# Substitutions in a minibinder against a Nudix hydrolase domain

The starting design was a 76-residue minibinder with two helices and a C-terminal tail, set against a Nudix hydrolase domain-containing protein from Actinomycetes. All structures and binding effects described here were predicted by computation, and none was measured.

Target sequence: MPTPEFILALRDMIGVHPLWLPGVKAVVTDDGGRLLLVRRADNGRWTVPAGIVEPGEEPAMTAVREVQEETGVIVRVSHLAGVGTTAPVVYPNGDHAQYLDVVMACEYVSGEARVNDDENLEVRWFESDALPELPPLHRRAIEWALDPHARAHFVPEPAGDDH

Starting binder: NKEEIKLVMEKKLVAFRQIDALEERIARARARGGRAAEREIEEIRAEMEEIYQYIDILLIIYYALRAGRPPKYTLQ

Predicted complex (target, then binder):
Amino acid sequence: MPTPEFILALRDMIGVHPLWLPGVKAVVTDDGGRLLLVRRADNGRWTVPAGIVEPGEEPAMTAVREVQEETGVIVRVSHLAGVGTTAPVVYPNGDHAQYLDVVMACEYVSGEARVNDDENLEVRWFESDALPELPPLHRRAIEWALDPHARAHFVPEPAGDDH
Amino acid sequence: NKEEIKLVMEKKLVAFRQIDALEERIARARARGGRAAEREIEEIRAEMEEIYQYIDILLIIYYALRAGRPPKYTLQ
Repeated sequence: MPTPEFILALRDMIGVHPLWLPGVKAVVTDDGGRLLLVRRADNGRWTVPAGIVEPGEEPAMTAVREVQEETGVIVRVSHLAGVGTTAPVVYPNGDHAQYLDVVMACEYVSGEARVNDDENLEVRWFESDALPELPPLHRRAIEWALDPHARAHFVPEPAGDDH
Repeated sequence: NKEEIKLVMEKKLVAFRQIDALEERIARARARGGRAAEREIEEIRAEMEEIYQYIDILLIIYYALRAGRPPKYTLQ
């Protein structure tokens, strides 16, 4: 939810210079196959819960923490869905970043889905056949996590297999 | 100023839901086709533009209320 202390320390040293950061996307499903999505306050787009792996944290721990922080929902990680990268992003204050994109497939355990931070406008369960429009890499994350073989995906080359 | 941020977020949510409804109307009109549908779509886009201008104002207020807080780093 808040910017991690280690990022603040790096920014004090390097300003807006591009940072390469380890990111996690959490694709959360319930027993009925619904997907948990959050709607960003800044641009109103629907996305999966996501955040940065903090020092000392495993990516699975990041997924569980970010889902709880954003939605109040408790999950467990079922498998690594895949690994890729994101495009570079420039934040409103000029900070440049780009992410290693680790996708975790997660299963609902408990809790009522709600807006649980000040960075999201809505939190909702969606039927998998009635998803809203999603950014391409969030759509990819869902496709990877819903692969019935539960294999970890990767991107070997620009025209590589997305399935 | 938590109360003000919450109010702005509630207004942004209402505005984005209005955009959602207008996009659904465009999709239905596009499926019908014809000159009447094209005029309807043009009118809806004009309404959306006004709502987007309002959303831009709300975004300015949102960032002003958060002045001095670093951006949330979120994967795209």

The binder's first helix lay across target Arg39, Leu121 and Glu122, while its second touched target loops at Asp42 and Pro92. In the tail, binder Tyr73 sat among target Ile7, Leu21 and Tyr91, and binder Leu75 rested on the strands carrying target Gly23 and Tyr99. This design was the current lead at the outset, and each mutant was made from and compared with the lead of the moment.

## 1. Phe16→Trp

Binder Phe16, on the first helix, rested against target Arg39, Asn43, Gly44 and Leu121. With tryptophan in its place, computed binding went down sharply. The mutant had no reliable predicted placement on the target, perhaps because the larger indole ring did not fit the available space.

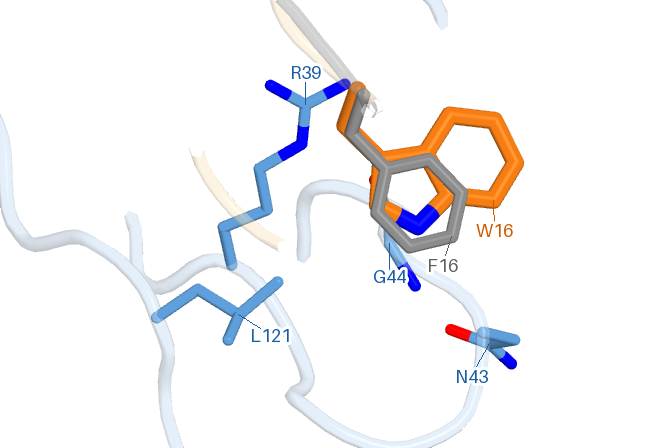
Phe16→Trp overlaid on the earlier pose, with the old side chain in gray, the new one in orange, and target Arg39, Asn43, Gly44 and Leu121 in blue. These views use one predicted model apiece and draw its polar contacts as dashes; only those that persist from model to model count as bonds in the text.

## 2. Arg17→Leu

Next along the helix, binder Arg17 formed a salt bridge with target Glu122. Changing it to leucine made the modelled interface deteriorate badly and left the binder's position uncertain. Leucine cannot pair with a carboxylate, so the lost charge pair had probably helped to locate this helix.

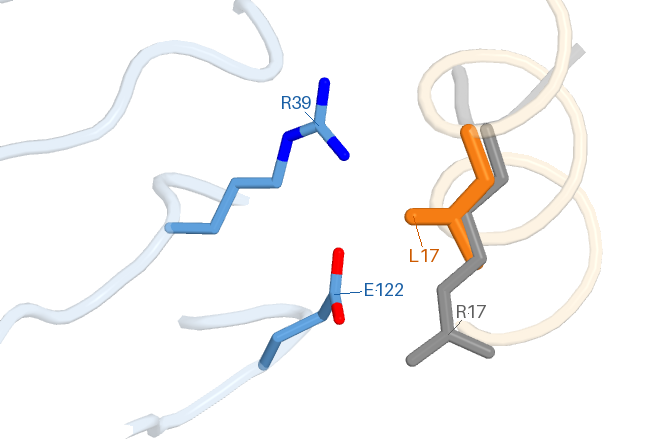
Arg17→Leu overlaid on the earlier pose, beside target Arg39 and Glu122.

## 3. Arg66→Pro

Proline replaced binder Arg66, a loop residue that made salt bridges with target Asp118 and Glu119. Computed binding went down. Pro66 found no lasting partner, and binder Leu59, Pro70 and Pro71 lost contact with target Asp42, Thr3 and Tyr91, respectively. Besides removing the charge, proline may have restricted the backbone leading into the tail.

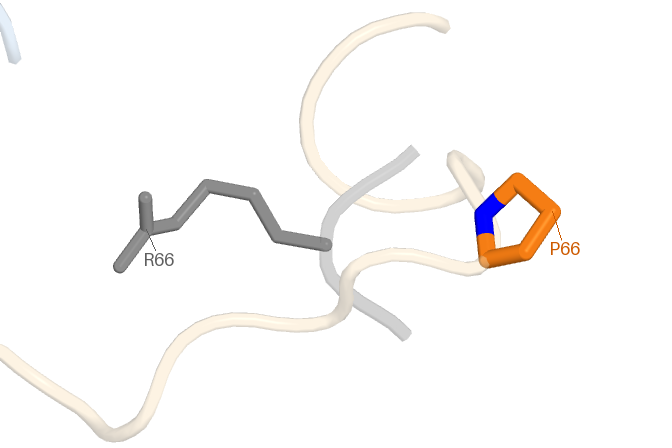
Arg66→Pro with the old binder overlaid on the new pose and no target residue near enough to show.

## 4. Phe16→Leu and Leu75→Ile

This mutant changed binder Phe16, which lay against target Arg39, Asn43, Gly44 and Leu121, along with Leu75 in the tail. The latter touched target Gly23, Val24, Lys25, Gly51, Tyr99 and Asp101, and its backbone hydrogen-bonded to target His138. The modelled interface improved, and the mutant became the current lead.

Leu16 only grazed the old ring's neighbors. The β-branched Ile75 lacked the His138 bond but fitted against target Gly23, Ala50, Thr86, Tyr99 and Asp101. Binder Met9 and Leu13 left target Leu121, while binder Glu23 and Arg45 engaged the target's Pro132–Glu133 loop. A smaller residue at 16 may have let the helices settle differently, though neither substitution was tested alone.

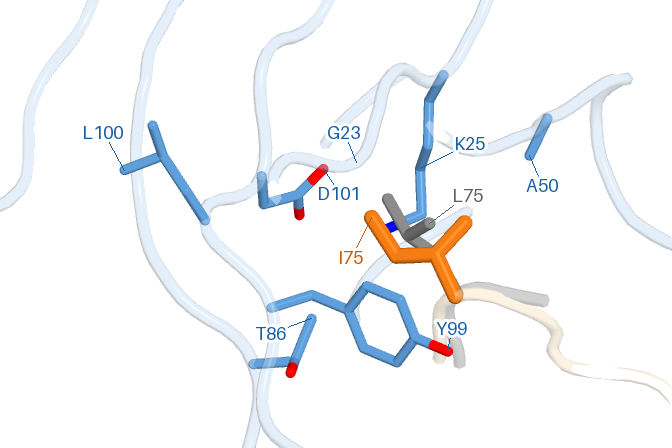
Leu75→Ile among target Gly23, Lys25, Ala50, Thr86, Tyr99 and Asp101.

## 5. Asp20→Glu and Ile55→Arg

On the binder's first helix, Asp20 paired with target Arg39, and on its second, Ile55 touched target Asn43. Substituting both sent computed binding down steeply.

Glu20 kept the salt bridge, but Arg55 made no stable contact. The binder shifted, bringing its Met9 onto the target and taking its Glu23 off target Pro132 and Glu133. Either the longer acid or the exchange of a compact hydrophobic residue for a long charged one could have caused the move.

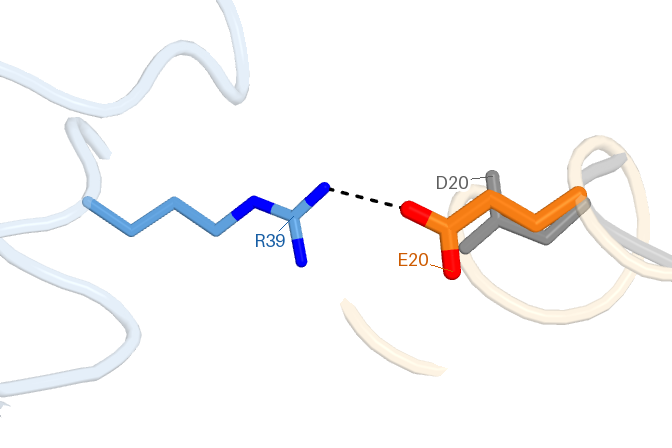
Asp20→Glu beside target Arg39, with the old binder overlaid on the new pose.

## 6. Ala15→Pro and Thr74→Ser

Binder Ala15 lay in the first helix without a consistent target partner. In the tail, Thr74 leaned on and hydrogen-bonded to target Arg40, and its backbone bonded to target Tyr91. The modelled interface deteriorated greatly in the double mutant.

Ser74 preserved the hydrogen bonds but lost the packing against Arg40, and Pro15 stayed out of the interface. Proline lacks the backbone NH that a helix needs, making helix disruption a plausible cause, although the missing threonine methyl may also have mattered.

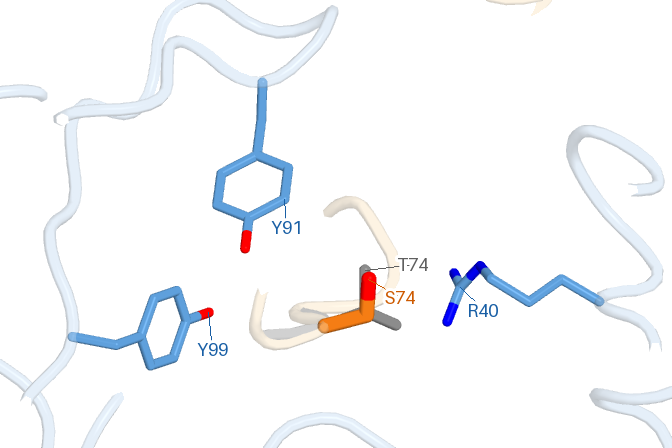
Thr74→Ser with target Arg40, Tyr91 and Tyr99.

## 7. Leu59→Asn and Tyr73→Arg

Leu59, on the binder's second helix, touched target Asp42 and Asn43. Binder Tyr73 nestled among target Thr3, Ile7, Leu21, Tyr91 and Asp95 and hydrogen-bonded to Arg11 and Asp95. When both were replaced, computed binding went down.

Asn59 bonded to the backbone of target Asp42 and touched Pro92, while Arg73 abandoned the tyrosine's pocket for a salt bridge with target Glu119. The new polar contacts probably did not make up for vacating that partly hydrophobic site.

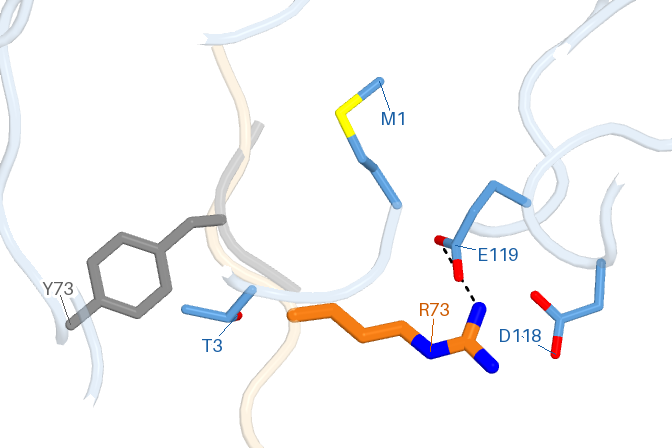
Tyr73→Arg near target Met1, Thr3, Asp118 and Glu119, with the old binder overlaid on the new pose.

## 8. Pro71→Gly and Tyr73→Phe

Both substitutions fell in the binder's tail, where Pro71 lay against target Tyr91 and Asn93 and Tyr73 hydrogen-bonded to target Arg11 and Asp95. The modelled interface deteriorated.

Gly71 retained only a backbone bond to target Thr3. Phe73 touched target Ile7, Tyr91 and Ala97 but had no hydroxyl for the tyrosine's polar partners. That loss, a floppier tail, or both could explain the result.

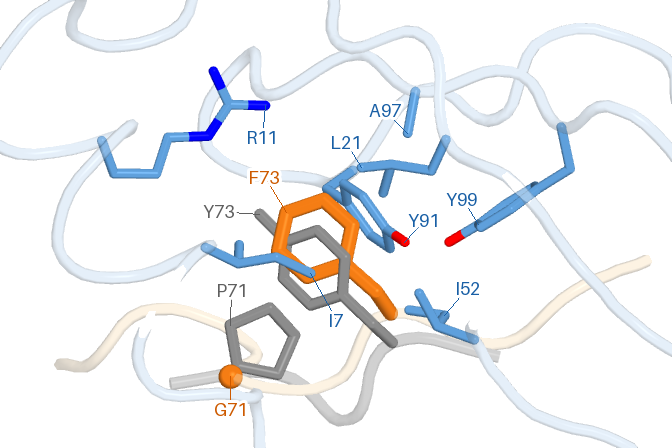
Tyr73→Phe and Pro71→Gly with target Ile7, Arg11, Leu21, Tyr91 and Ala97.

## 9. Ile26→Val

Binder Ile26, on the first helix, touched target Glu133. Shortening it to valine left computed binding about the same, and the current lead was kept. Val26 and binder Met48 no longer held that glutamate, but binder Arg30 reached target Ala130 and binder Arg45 bonded to the backbone of target Leu131. These gains may have offset the losses.

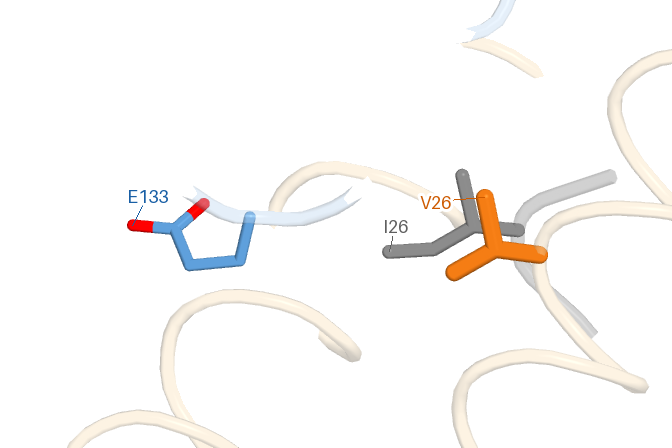
Ile26→Val next to target Glu133.

## 10. Tyr63→Val and Lys72→Tyr

Tyr63, on the binder's second helix, rested on target Pro92, and Lys72, in its tail, lay against target Glu119. The modelled interface was essentially unchanged by this pair, which was not carried forward.

Val63 touched target Pro92 and Asn93, while Tyr72 contacted target Asp118 and Glu119 and hydrogen-bonded to Asp118. Both positions may have been tolerant, or a gain at one may have hidden a loss at the other.

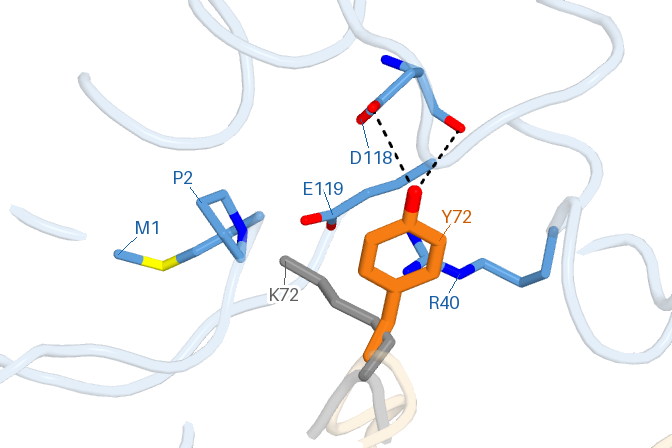
Lys72→Tyr with target Arg40, Asp118 and Glu119.

## 11. Leu59→Glu

Here binder Leu59, the second-helix residue against target Asp42 and Asn43, was changed alone. Computed binding went down by a wide margin, and no dependable bound arrangement emerged. A carboxylate would likely have been repelled by Asp42 and been costly to shield from water.

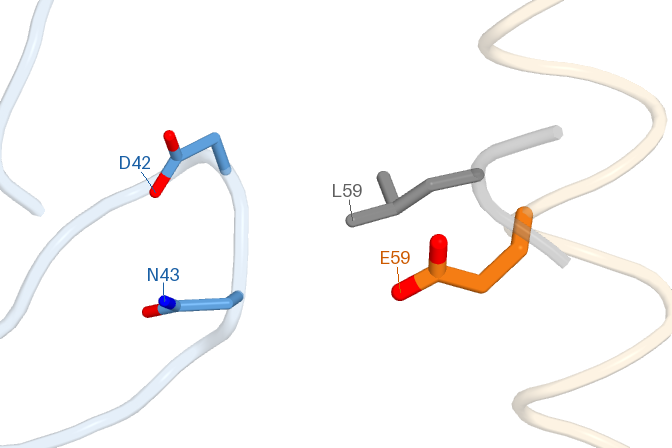
Leu59→Glu beside target Asp42 and Asn43.

## 12. Glu23→Tyr and Ile75→Val

Binder Glu23, on the first helix, touched target Pro132 and bonded to the backbone of Glu133. Binder Ile75 occupied the site around target Gly23, Ala50 and Tyr99. Computed binding held roughly level with both substitutions, so the current lead stayed.

Tyr23 preserved the glutamate's contacts and added target Trp46. Val75 gave up target Thr86 and Asp101 but gained Lys25, Gly51 and a backbone bond to His138. Each replacement seemed able to do much the same job as its predecessor.

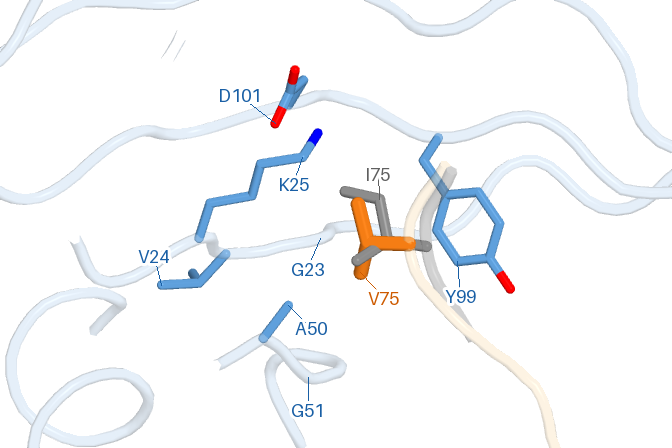
Ile75→Val among target Gly23, Lys25, Ala50, Gly51 and Tyr99.

## 13. Lys12→Arg and Glu23→Ile

These first-helix residues both hydrogen-bonded to the target's backbone, binder Lys12 at target Ala41 and Asp42, and binder Glu23 at target Glu133. Replacing them caused a severe deterioration of the modelled interface.

Arg12 kept the lysine's bonds, whereas Ile23 lost the target's Pro132–Glu133 loop and merely brushed target Arg39 and Trp46. Position 23 was the likelier cause, since isoleucine lacks the hydrogen-bonding group that glutamate and tyrosine each offer, but its effect was not isolated.

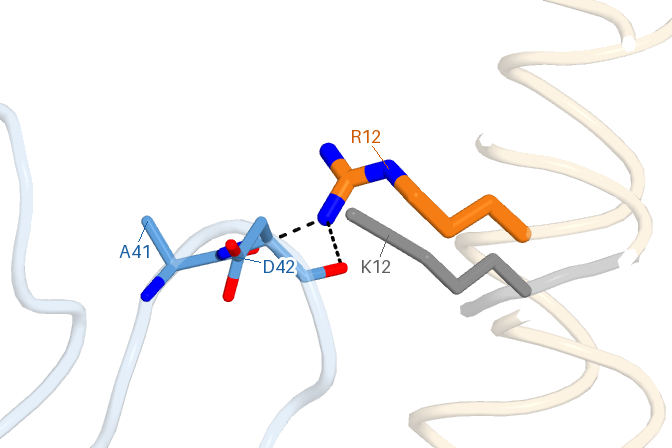
Lys12→Arg with target Ala41 and Asp42.

## 14. Glu49→Val

Binder Glu49 reached from the second helix to form a salt bridge with target Arg45. With valine there, computed binding went far down. The binder could not be placed with any certainty, which suggested that the charge pair had helped to hold this helix on the target.

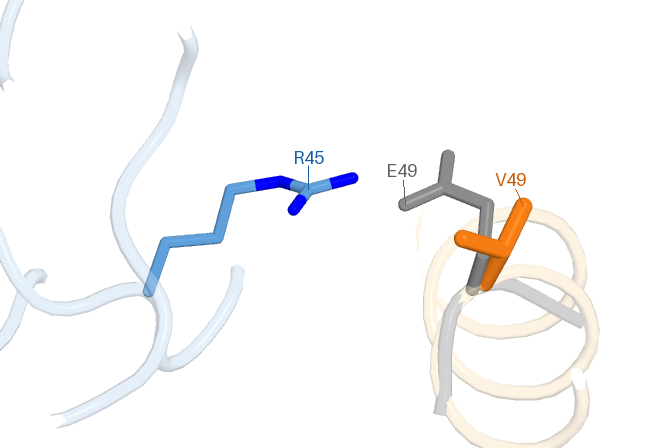
Glu49→Val overlaid on the earlier pose, near target Arg45.

## 15. Tyr73→Glu

This substitution removed the ring of binder Tyr73 from among target Thr3, Ile7, Leu21, Tyr91 and Asp95. The modelled interface deteriorated. Glu73 formed a salt bridge with target Arg11 and still touched Tyr91, but it lost Ile7 and Leu21 and sat near the negatively charged Asp95. The pocket appeared to suit a neutral, hydrogen-bonding ring better than an acid.

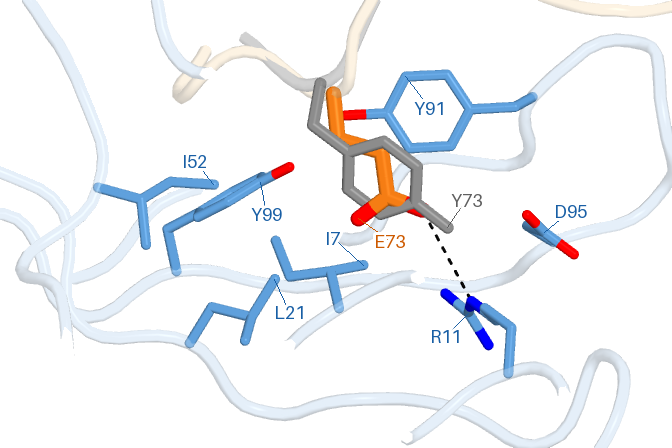
Tyr73→Glu among target Ile7, Arg11, Leu21, Tyr91 and Asp95.

## 16. Arg45→Glu

The binder's own Arg45, on the second helix, lay along target Glu133 in a salt bridge. Reversing its charge drove computed binding down heavily. Glu45 hardly reached Glu133, and binder Glu23 and Met48 also lost their hold on that target loop. Repulsion between the acids probably loosened the whole patch.

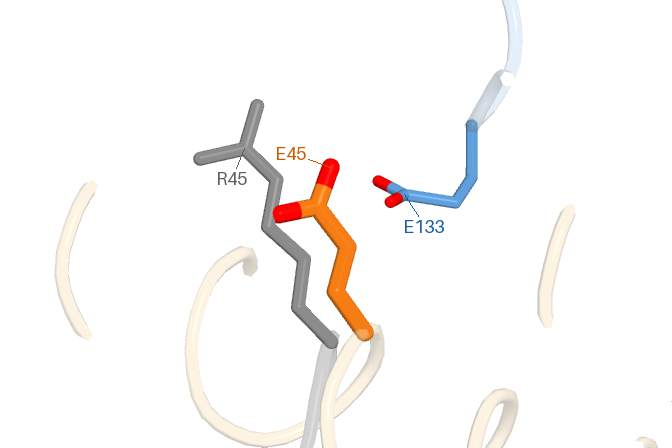
Binder Arg45→Glu beside target Glu133.

## 17. Arg45→Glu and Ile75→Asn

The same substitution at binder Arg45, the partner of target Glu133, was combined with asparagine in place of binder Ile75, which touched target Gly23, Ala50, Thr86, Tyr99 and Asp101. The modelled interface deteriorated drastically, with no trustworthy placement of the binder. A polar amide may have suited the site less well than leucine, isoleucine or valine, but the charge reversal had caused a large loss by itself.

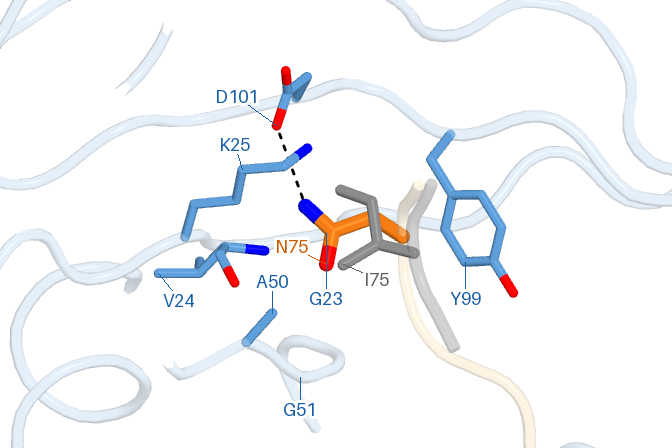
Ile75→Asn among target Gly23, Lys25, Ala50, Tyr99 and Asp101.

## 18. Lys72→Leu

In the current lead's tail, Lys72 lay against target Glu119 without forming a salt bridge. With leucine there, computed binding went up, and this mutant became the current lead.

Leu72 touched target Asp42 as well as Glu119, and binder Pro70 gained contact with target Thr3. Despite its acidic neighbors, the position apparently depended more on packing than on positive charge, consistent with the tolerance of tyrosine in mutant 10.

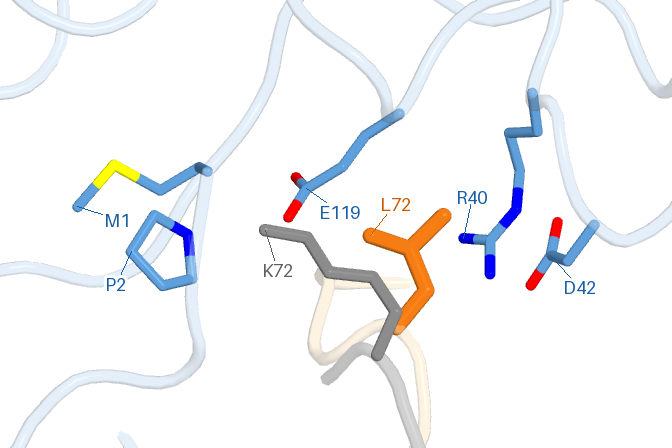
Lys72→Leu with target Arg40, Asp42 and Glu119.

## 19. Glu23→Tyr and Tyr52→Glu

Binder Glu23 held the target's Pro132–Glu133 loop, while binder Tyr52, on the second helix, rested against target Arg45. Computed binding went down sharply when both were changed.

Tyr23 kept the loop and added contacts with target Arg45 and Trp46. Glu52 formed a salt bridge with that arginine, but binder Glu49 lost its own, and binder Leu59 left target Asp42 and Asn43. Because Tyr23 had been tolerated in mutant 12, Glu52 was the stronger suspect, possibly through competition with Glu49, though it was never tested alone.

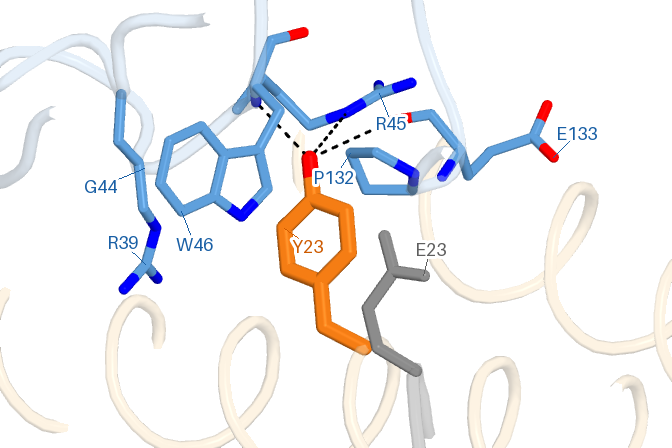
Glu23→Tyr with target Arg39, Arg45, Trp46, Pro132 and Glu133.

## The best design and what the predictions favored

Mutant 18 was the best overall, carrying Phe16→Leu, Lys72→Leu and Leu75→Ile. Its computed binding was far above that of the starting design, and its interface was predicted with confidence.

Final binder: NKEEIKLVMEKKLVALRQIDALEERIARARARGGRAAEREIEEIRAEMEEIYQYIDILLIIYYALRAGRPPLYTIQ

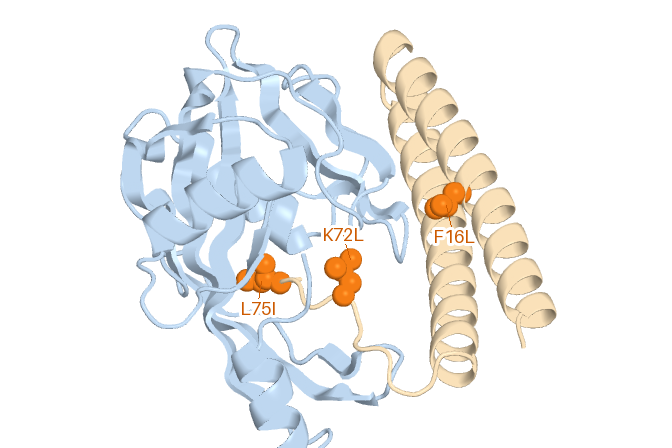
The final complex, with the target in pale blue, the binder in pale orange, and the substituted side chains Leu16, Leu72 and Ile75 as orange spheres.

In the binder's tail, the predictions favored tyrosine at 73, with its ring against target Ile7, Leu21 and Tyr91 and its hydroxyl available to Arg11 and Asp95. Every mutant that replaced it fared worse. They also favored a branched aliphatic residue at binder position 75, against target Gly23 and Tyr99, and leucine over lysine at 72, the only gain traced to a single substitution.

Along the helices, the preferred designs matched the target's charges: binder Arg45 with target Glu133, binder Glu49 with target Arg45, and binder Asp20 with target Arg39. Binder Arg17 and Arg66 mattered in the starting design and were retained, although neither made a steady contact in the final complex. Leucine suited binder position 59, and the less certain evidence of paired substitutions pointed to leucine at 16, a hydrogen-bonding side chain at 23 and tyrosine at 52.

The predictions argued against extra bulk at binder position 16, acids at 45, 59 or 73, and proline at 66 or, probably, within the first helix. They also disfavored trading an aromatic residue's packing for a new salt bridge, since computed binding went down in every mutant that did so.